Shaping a Minibinder Against a DUF892 Family Protein

The target is a DUF892 family protein from Bradyrhizobium, and the sequence used here may be just one domain of it. Its binding site is largely helical, with leucine, isoleucine and valine side chains set among polar and charged groups.

Target sequence: MSRSVELIVEGYVRLNDRDALEGILTHRQDLLRQLVAVTGVDPKQAIAQVSEEITIIEAGLATLVPE

The binder is an 82-residue protein with three helices.

Starting design: SDEELEARLYSKIAENQNILLDAYVKAAKSGETELAEKVQEAQLKAGATASILKKAGKSPVAIIKAISSDLEEIVKEVEARQ

This is the structural model for those sequences.
Amino acid sequence: MSRSVELIVEGYVRLNDRDALEGILTHRQDLLRQLVAVTGVDPKQAIAQVSEEITIIEAGLATLVPE
Amino acid sequence: SDEELEARLYSKIAENQNILLDAYVKAAKSGETELAEKVQEAQLKAGATASILKKAGKSPVAIIKAISSDLEEIVKEVEARQ
Repeated sequence: MSRSVELIVEGYVRLNDRDALEGILTHRQDLLRQLVAVTGVDPKQAIAQVSEEITIIEAGLATLVPE
Repeated sequence: SDEELEARLYSKIAENQNILLDAYVKAAKSGETELAEKVQEAQLKAGATASILKKAGKSPVAIIKAISSDLEEIVKEVEARQ
């Protein structure tokens, strides 16, 4: 479980910083696409980690005050 | 303000994590298996440390500071190898 991203998301939620959360979400989504194309190293663990991080970030975004 | 200082700390750790994830993908694509594994291990260790310190009742700021210097060390190594 990626505890570091949980701390980051909790902090950005407390600060109500939607732009920051969306930024790291977009970054992880792009990384996931790149990881699926990797051939030199088995990316299964990294894919699982990045997928879990996306879930955590999305959950944080869902808790923000509606615009 | 205190919120601005806290935001800078979160931004710094988020930036370092982004750099390390990018470095993992780059190393994996280039066949630098040892570097890719080292980066992944450092991120897993940072996550475990954060969990231990949170369970011990440490503040988010204290936890971020504790893991940030270790992550910065591996970030410097990644940048030197690129």

All structures and changes in binding described here are computational predictions, not experimental observations.

At the start, binder helix 1 supplies most of the interface, running from target R14 and L15, past I8, H27 and R28, to L35 and V41. Helices 2 and 3 add scattered contacts. Each step alters the baseline, meaning the best design so far, and is judged against it.

Step 1 makes the change I67V in helix 3, and the variant underperforms in silico. The isoleucine only grazes target S4, whereas the valine rests against target L7. That added contact does not explain the loss, though the smaller side chain may fill the binder's own core less well. I67 stays.

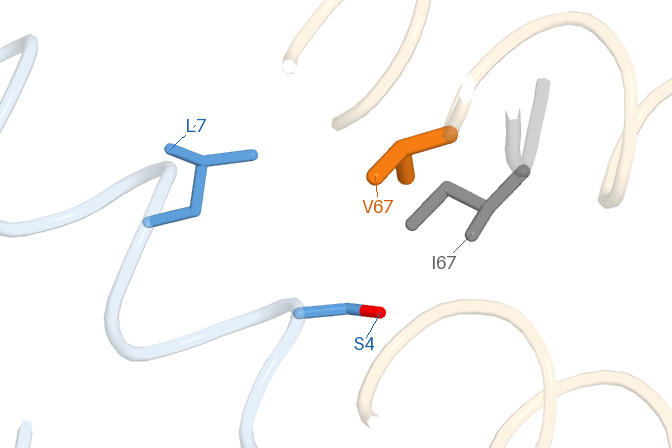
I67V beside target S4 and L7, with the old side chain in gray, the new one in orange and target residues in blue. Each close-up shows one of several predicted models, with close polar atoms joined by dashes; a bond that most other predictions lack is treated as absent in the text.

Step 2, A14G in helix 1, also underperforms in silico and is dropped. The alanine methyl group sits against target I8, which glycine hardly reaches. Glycine also tends to loosen helices, and binder K29 loses its hydrogen bond to target Q34, so the cost may extend beyond the missing methyl.

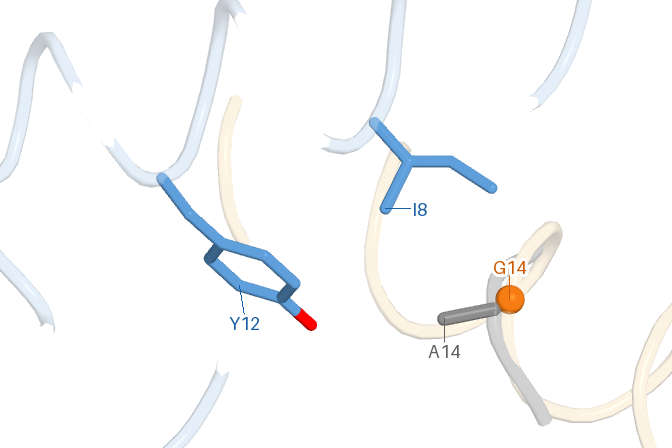
A14G with target I8 and Y12.

Step 3 introduces G47D in helix 2 and outperforms the baseline by a wide margin in silico. Glycine makes only faint contact with target R3 and S4. Aspartate lies against target S2 and hydrogen-bonds to both the backbone and the side chain of S4. A short carboxylate suits the beginning of a target helix, where backbone NH groups often lack partners. These bonds probably outweigh the loss of the salt bridge between binder K54 and target E10. G47D joins the baseline.

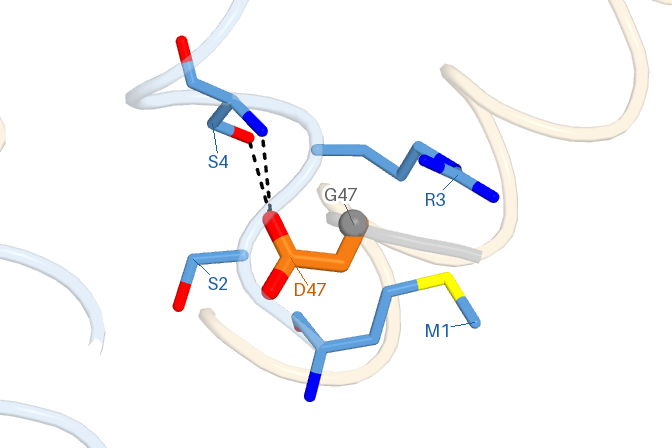
G47D with target M1, S2, R3 and S4.

In step 4, S11D in helix 1 performs about the same as the baseline in silico. The serine skims target Y12, while the aspartate hydrogen-bonds to it, and binder L44 gains contact with target M1. The bond may only repay the cost of taking water away from a charged group. S11 is retained.

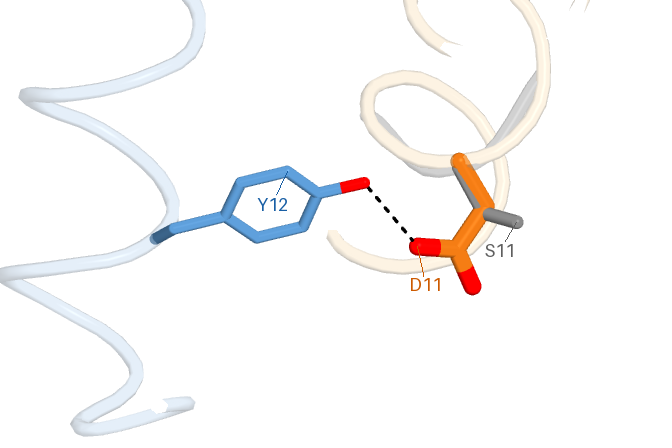
S11D next to target Y12.

Step 5 tries N18Y in helix 1, which underperforms badly in silico. Asparagine rests on target H27 and hydrogen-bonds to R28. Tyrosine keeps the H27 contact, leans on target I24 and bonds to its backbone, but gives up the bond to R28. Even with gains elsewhere, the large ring seems a poor replacement for a compact partner to that arginine, and it is discarded.

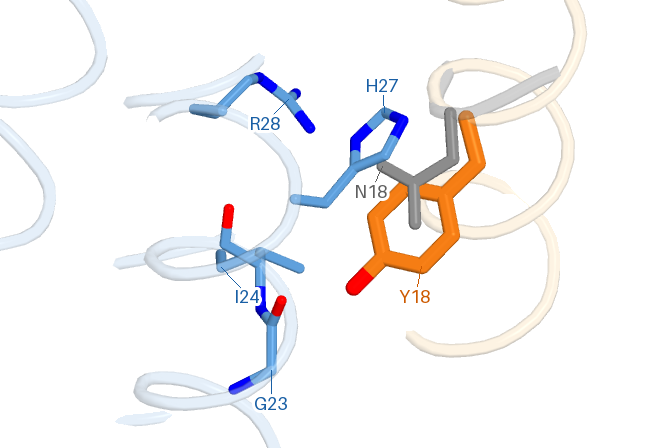
N18Y with target G23, I24, H27 and R28.

With Q17H in helix 1, step 6 underperforms in silico. Glutamine lightly touches target S4, I8 and R28, whereas histidine fits against V5 and I8 and hydrogen-bonds to E53. However, binder T33 parts from target V41, and binder I64 from target L7. Accommodating the ring may shift the binder at the expense of these distant contacts. The baseline is unchanged.

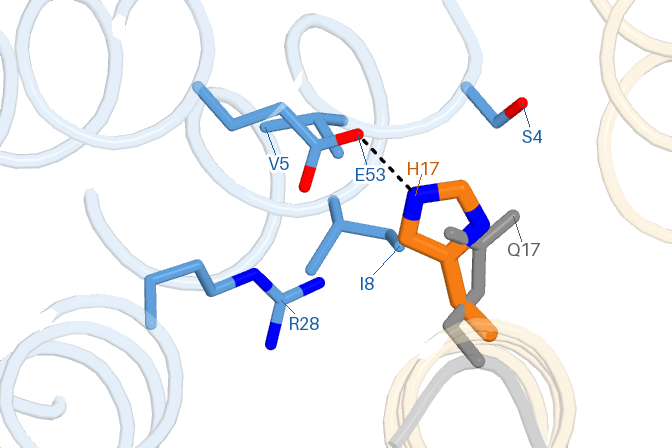
Q17H among target S4, V5, I8, R28 and E53.

Step 7, Q40N in helix 2, comes out roughly level in silico. In the baseline, the glutamine only brushes target Q45 and A46, while the shorter amide hydrogen-bonds to Q45. Water may satisfy these polar groups about as well as they satisfy each other. The change is not kept.

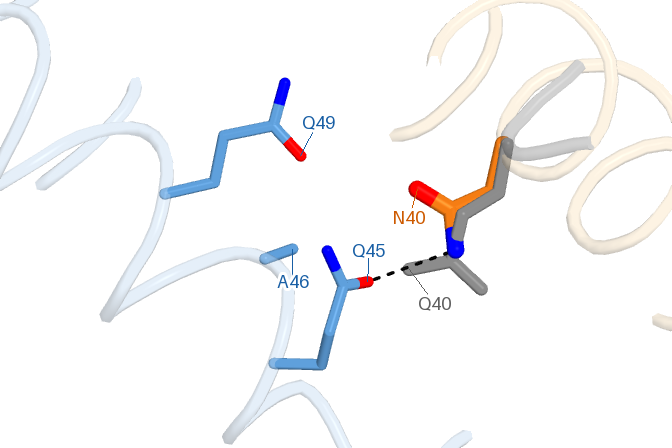
Q40N near target Q45, A46 and Q49.

Step 8 combines L21D/Q43H/A46L across helices 1 and 2, and it strongly underperforms in silico. Binder L21 nestles among target H27, R28 and L31. Aspartate keeps the L31 contact and forms a salt bridge with R28, but brings its negative charge close to target E53. Binder H43 scarcely reaches target Q49, L46 has no stable partner, and D47 loses a hydrogen bond to target S4. Putting charge in a nonpolar position is a plausible cause, although the changes are not tested separately. All are rejected.

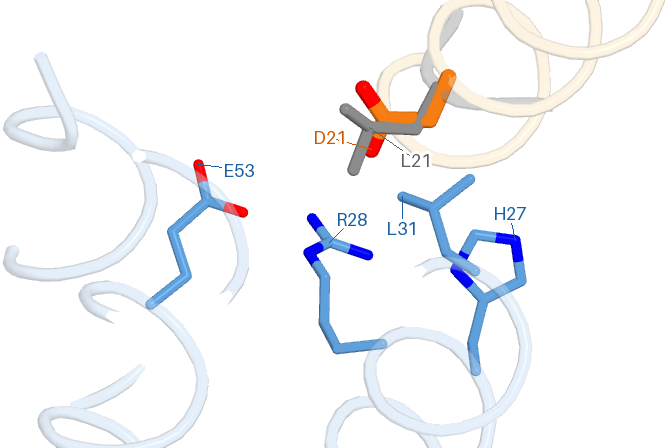
L21D with target H27, R28, L31 and E53.

Step 9 makes T33D in helix 2, and the design underperforms in silico. Both side chains lie against target V41, and binder D47 gains contact with target M1, so the contacts leave the loss unexplained. T33 remains.

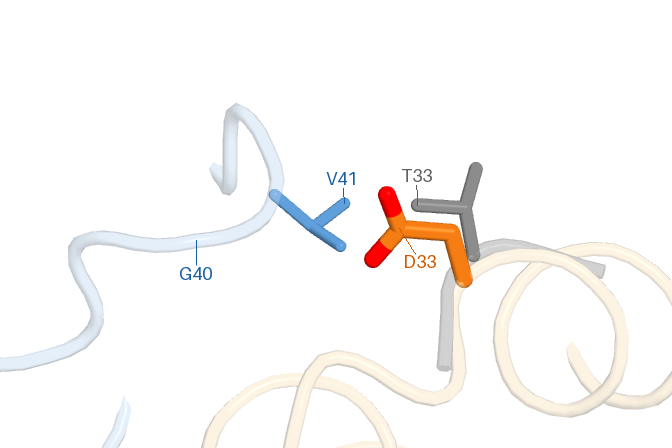
T33D beside target G40 and V41.

In step 10, D22M in helix 1 underperforms by a large margin in silico. Aspartate sits against target H27 and hydrogen-bonds to it, while methionine merely skims H27, L31 and Q34. The salt bridge from binder K54 to target E10 returns, but apparently cannot make up for depriving the histidine of a polar partner. The baseline keeps D22.

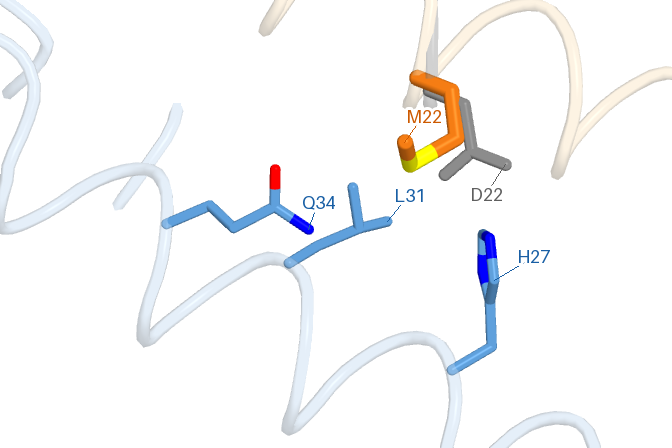
D22M with target H27, L31 and Q34.

Step 11 applies E6K/Y24F/I63T in helices 1 and 3 and severely underperforms in silico. In the baseline, binder E6 forms a salt bridge with target R14, Y24 covers target L35 and A46, and I63 meets target L7. The variant cannot be placed reliably on the target, so its contacts are unknown. Charge reversal near R14, the missing hydroxyl and a smaller, more polar neighbor for L7 could each contribute. None is carried forward.

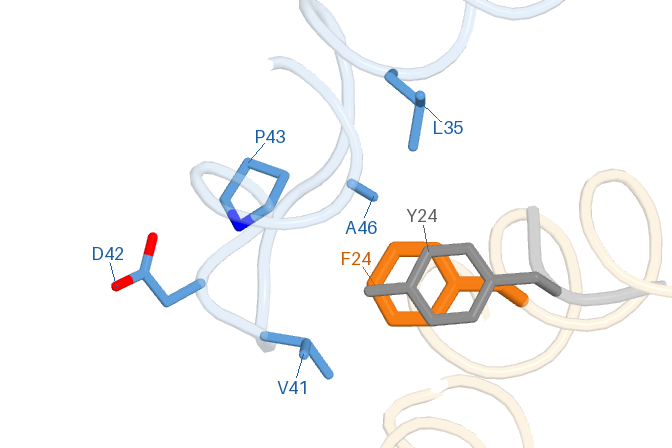
Y24F with target L35, V41, D42, P43 and A46.

Step 12, L44P in helix 2, likewise underperforms heavily in silico and is set aside. Leucine has only a glancing contact with target Q45, and proline has no lasting one. Because proline disrupts helical hydrogen bonding, the likely problem is distortion of the binder. Consistent with this, binder Q43 and D47 form new hydrogen bonds near the target's N-terminus while binder I64 leaves target L7.

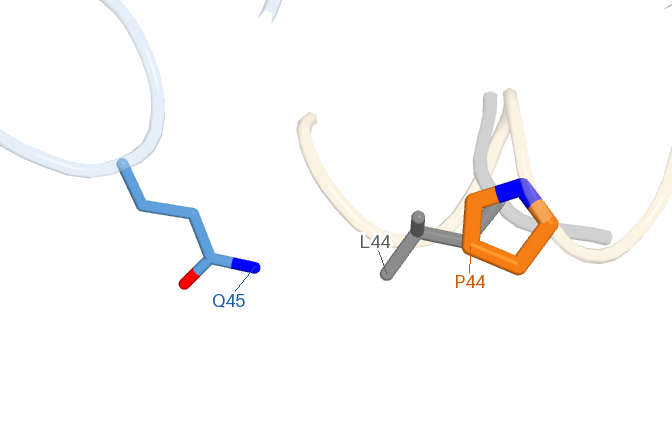
L44P near target Q45.

Step 13 places A7R in helix 1, and the result outperforms the baseline in silico. Alanine hardly reaches target L15. Arginine lies along that leucine and forms a salt bridge with target D17. The gain probably reflects a side chain that suits both neighbors, with a nonpolar stem and a positive tip. The baseline now carries A7R/G47D.

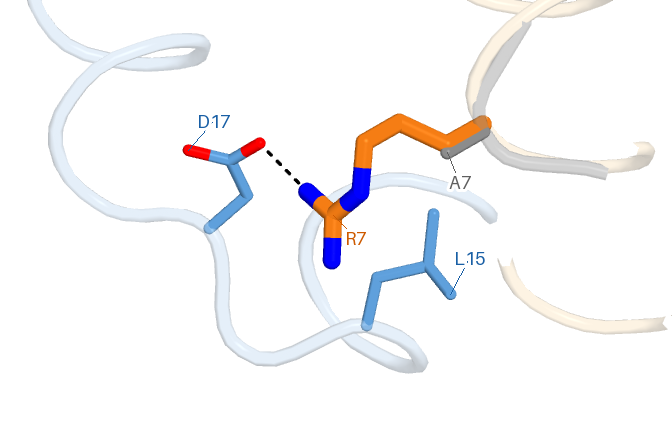
A7R with target L15 and D17.

For step 14, Q17L in helix 1 roughly matches the baseline in silico. Like glutamine, leucine makes only light contact with target S4, I8 and R28, which suggests that the amide contributes little. Hydrogen bonds appear from binder N18 to target H27 and between the backbones of binder A28 and target G40, without a net predicted benefit. The baseline stands.

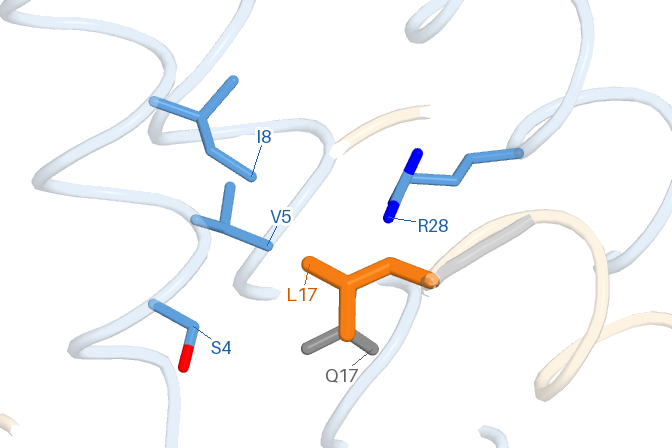
Q17L among target S4, V5, I8 and R28.

Step 15 tests Q17L/Q43L/P60L, one change in each helix, and is again about even in silico. Binder L17 now settles against target I8, while position 43 still has no regular partner. Binder L60 lies against target L7, E10 and R14, where proline only grazed L7. More contact thus need not mean better predicted binding, and the set is not adopted.

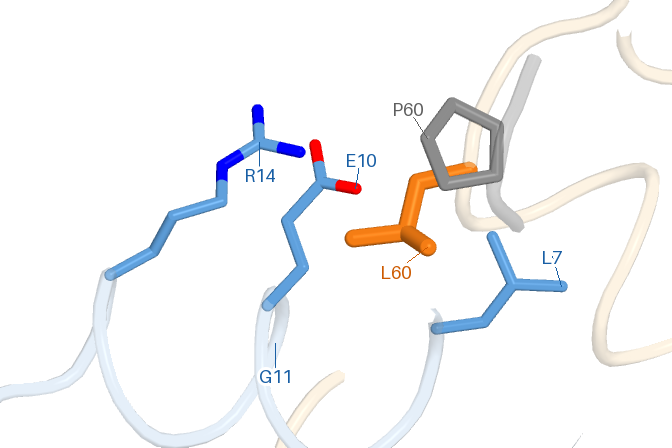
P60L with target L7, E10, G11 and R14.

Step 16 combines Q17L/V25L/T33E in helices 1 and 2, and it outperforms the baseline in silico. Binder L17 remains loosely engaged, L25 meets the same target L31, Q34 and L35 as valine did, and E33 keeps the contact with target V41. Binder A14 and D22 lose packing against target I8 and H27, respectively. The contacts offer no clear explanation, although leucine may fill the space at position 25 better. Since Q17L alone is neutral, the gain presumably needs one or both of the other changes. All three enter the baseline.

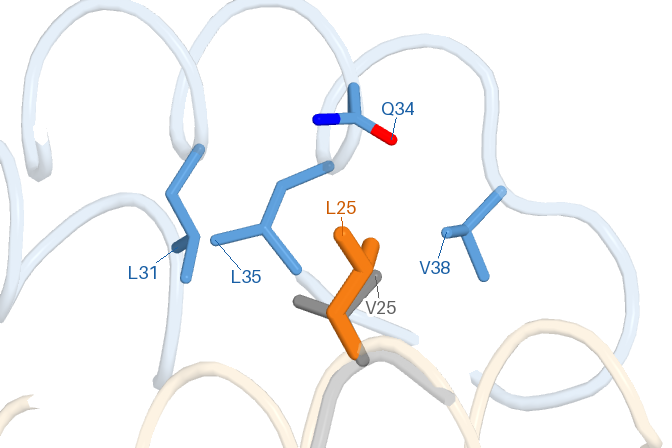
V25L with target L31, Q34, L35 and V38.

In step 17, L17R/Q43A/L44Q in helices 1 and 2 performs on a par with the baseline in silico. Unlike the loosely held leucine, arginine rests on target V5 and forms a salt bridge with E53, but it also approaches the positive target R28. Attraction and repulsion may cancel. Binder position 43 loses a faint contact with target Q49, and position 44 still skims target Q45. These changes are not retained.

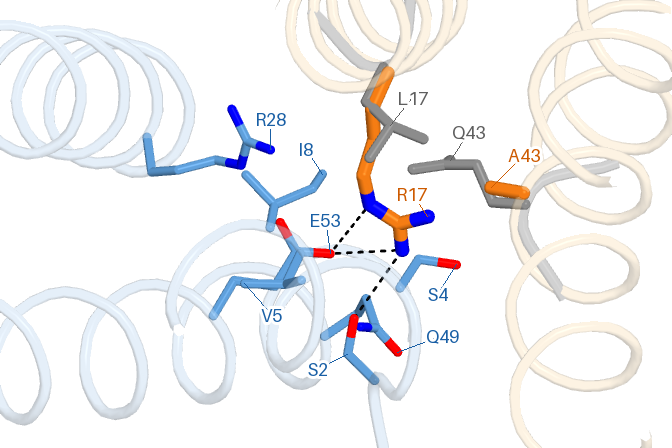
L17R and Q43A with target S2, S4, V5, I8, R28, Q49 and E53.

Step 18, I64V in helix 3, makes little difference in silico. The shorter side chain loses isoleucine's contact with target L7, while binder A14 regains target I8. Either the lost contact is minor or the two effects offset each other. I64 stays.

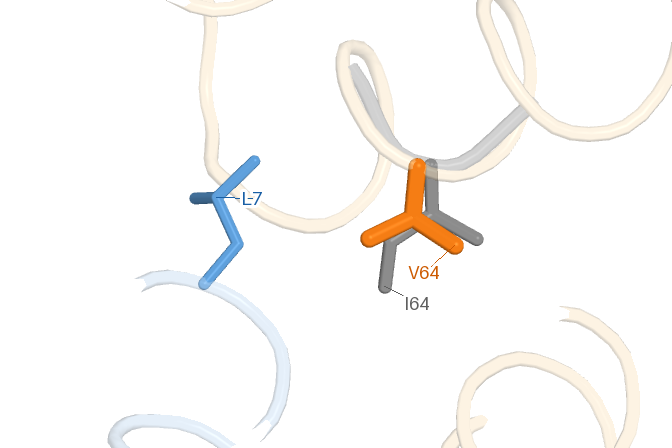
I64V beside target L7.

Step 19 introduces D22S/Y24L/A50W in helices 1 and 2, and the combination underperforms in silico. Serine preserves the hydrogen bond to target H27, and tryptophan adds target L7 to alanine's contact with R3. Leucine keeps target A46 but, unlike tyrosine, misses L35. Binder L21, E33 and D47 also lose packing against target H27, V41 and S2, respectively. This suggests a poorer overall fit that cannot be assigned to one change, and the set is dropped.

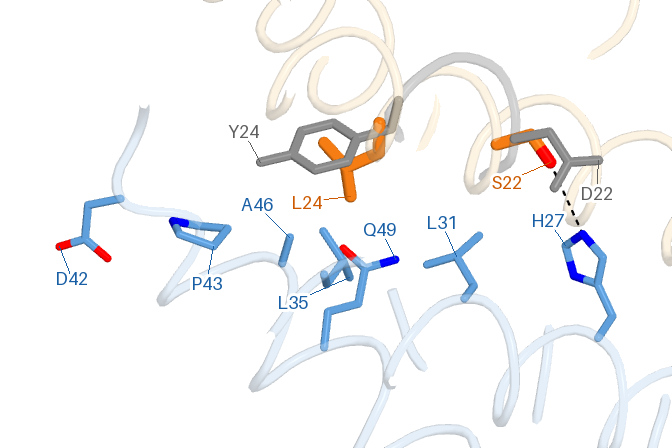
Y24L and D22S with target residues including H27, L31, L35 and A46.

The best design is therefore the one from step 16, carrying A7R/Q17L/V25L/T33E/G47D. It far outperforms the starting design in silico, and its interface is predicted with confidence.

Final design: SDEELERRLYSKIAENLNILLDAYLKAAKSGEEELAEKVQEAQLKADATASILKKAGKSPVAIIKAISSDLEEIVKEVEARQ

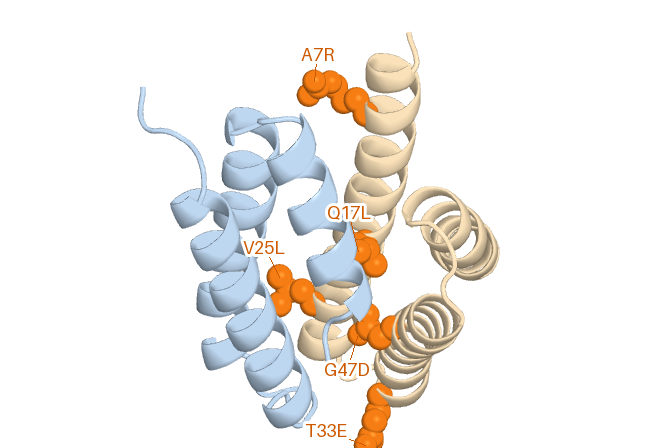
The whole final complex, with the target in pale blue, the binder in pale orange and side chains that differ from the start as orange spheres.

Against this target, the predictions favor a long helix of nonpolar contacts supported by well-placed polar groups. The clearest gains come from aspartate at binder position 47, bonding to target S4, and arginine at position 7, spanning target L15 and D17. Compact hydrogen-bonding residues are preferred at positions 18 and 22, facing target R28 and H27, and alanine is preferred to glycine at 14. Evidence from combined changes, which is less certain, supports leucine at 21 and 25 and tyrosine at 24 along the target helix from H27 to L35, with glutamate at 6 opposite target R14 and isoleucine at 63 against target L7.

Binder positions 11, 40 and 64 tolerate the substitutions tried, and position 17 accepts glutamine or leucine better than histidine. The predictions disfavor proline at 44, tyrosine at 18, methionine at 22, aspartate at 33, valine at 67 and probably a negative charge at 21. Across these steps, an added contact alone is a poor guide to predicted binding, and it has to be weighed against the contacts it displaces and its likely effect on the binder's fold.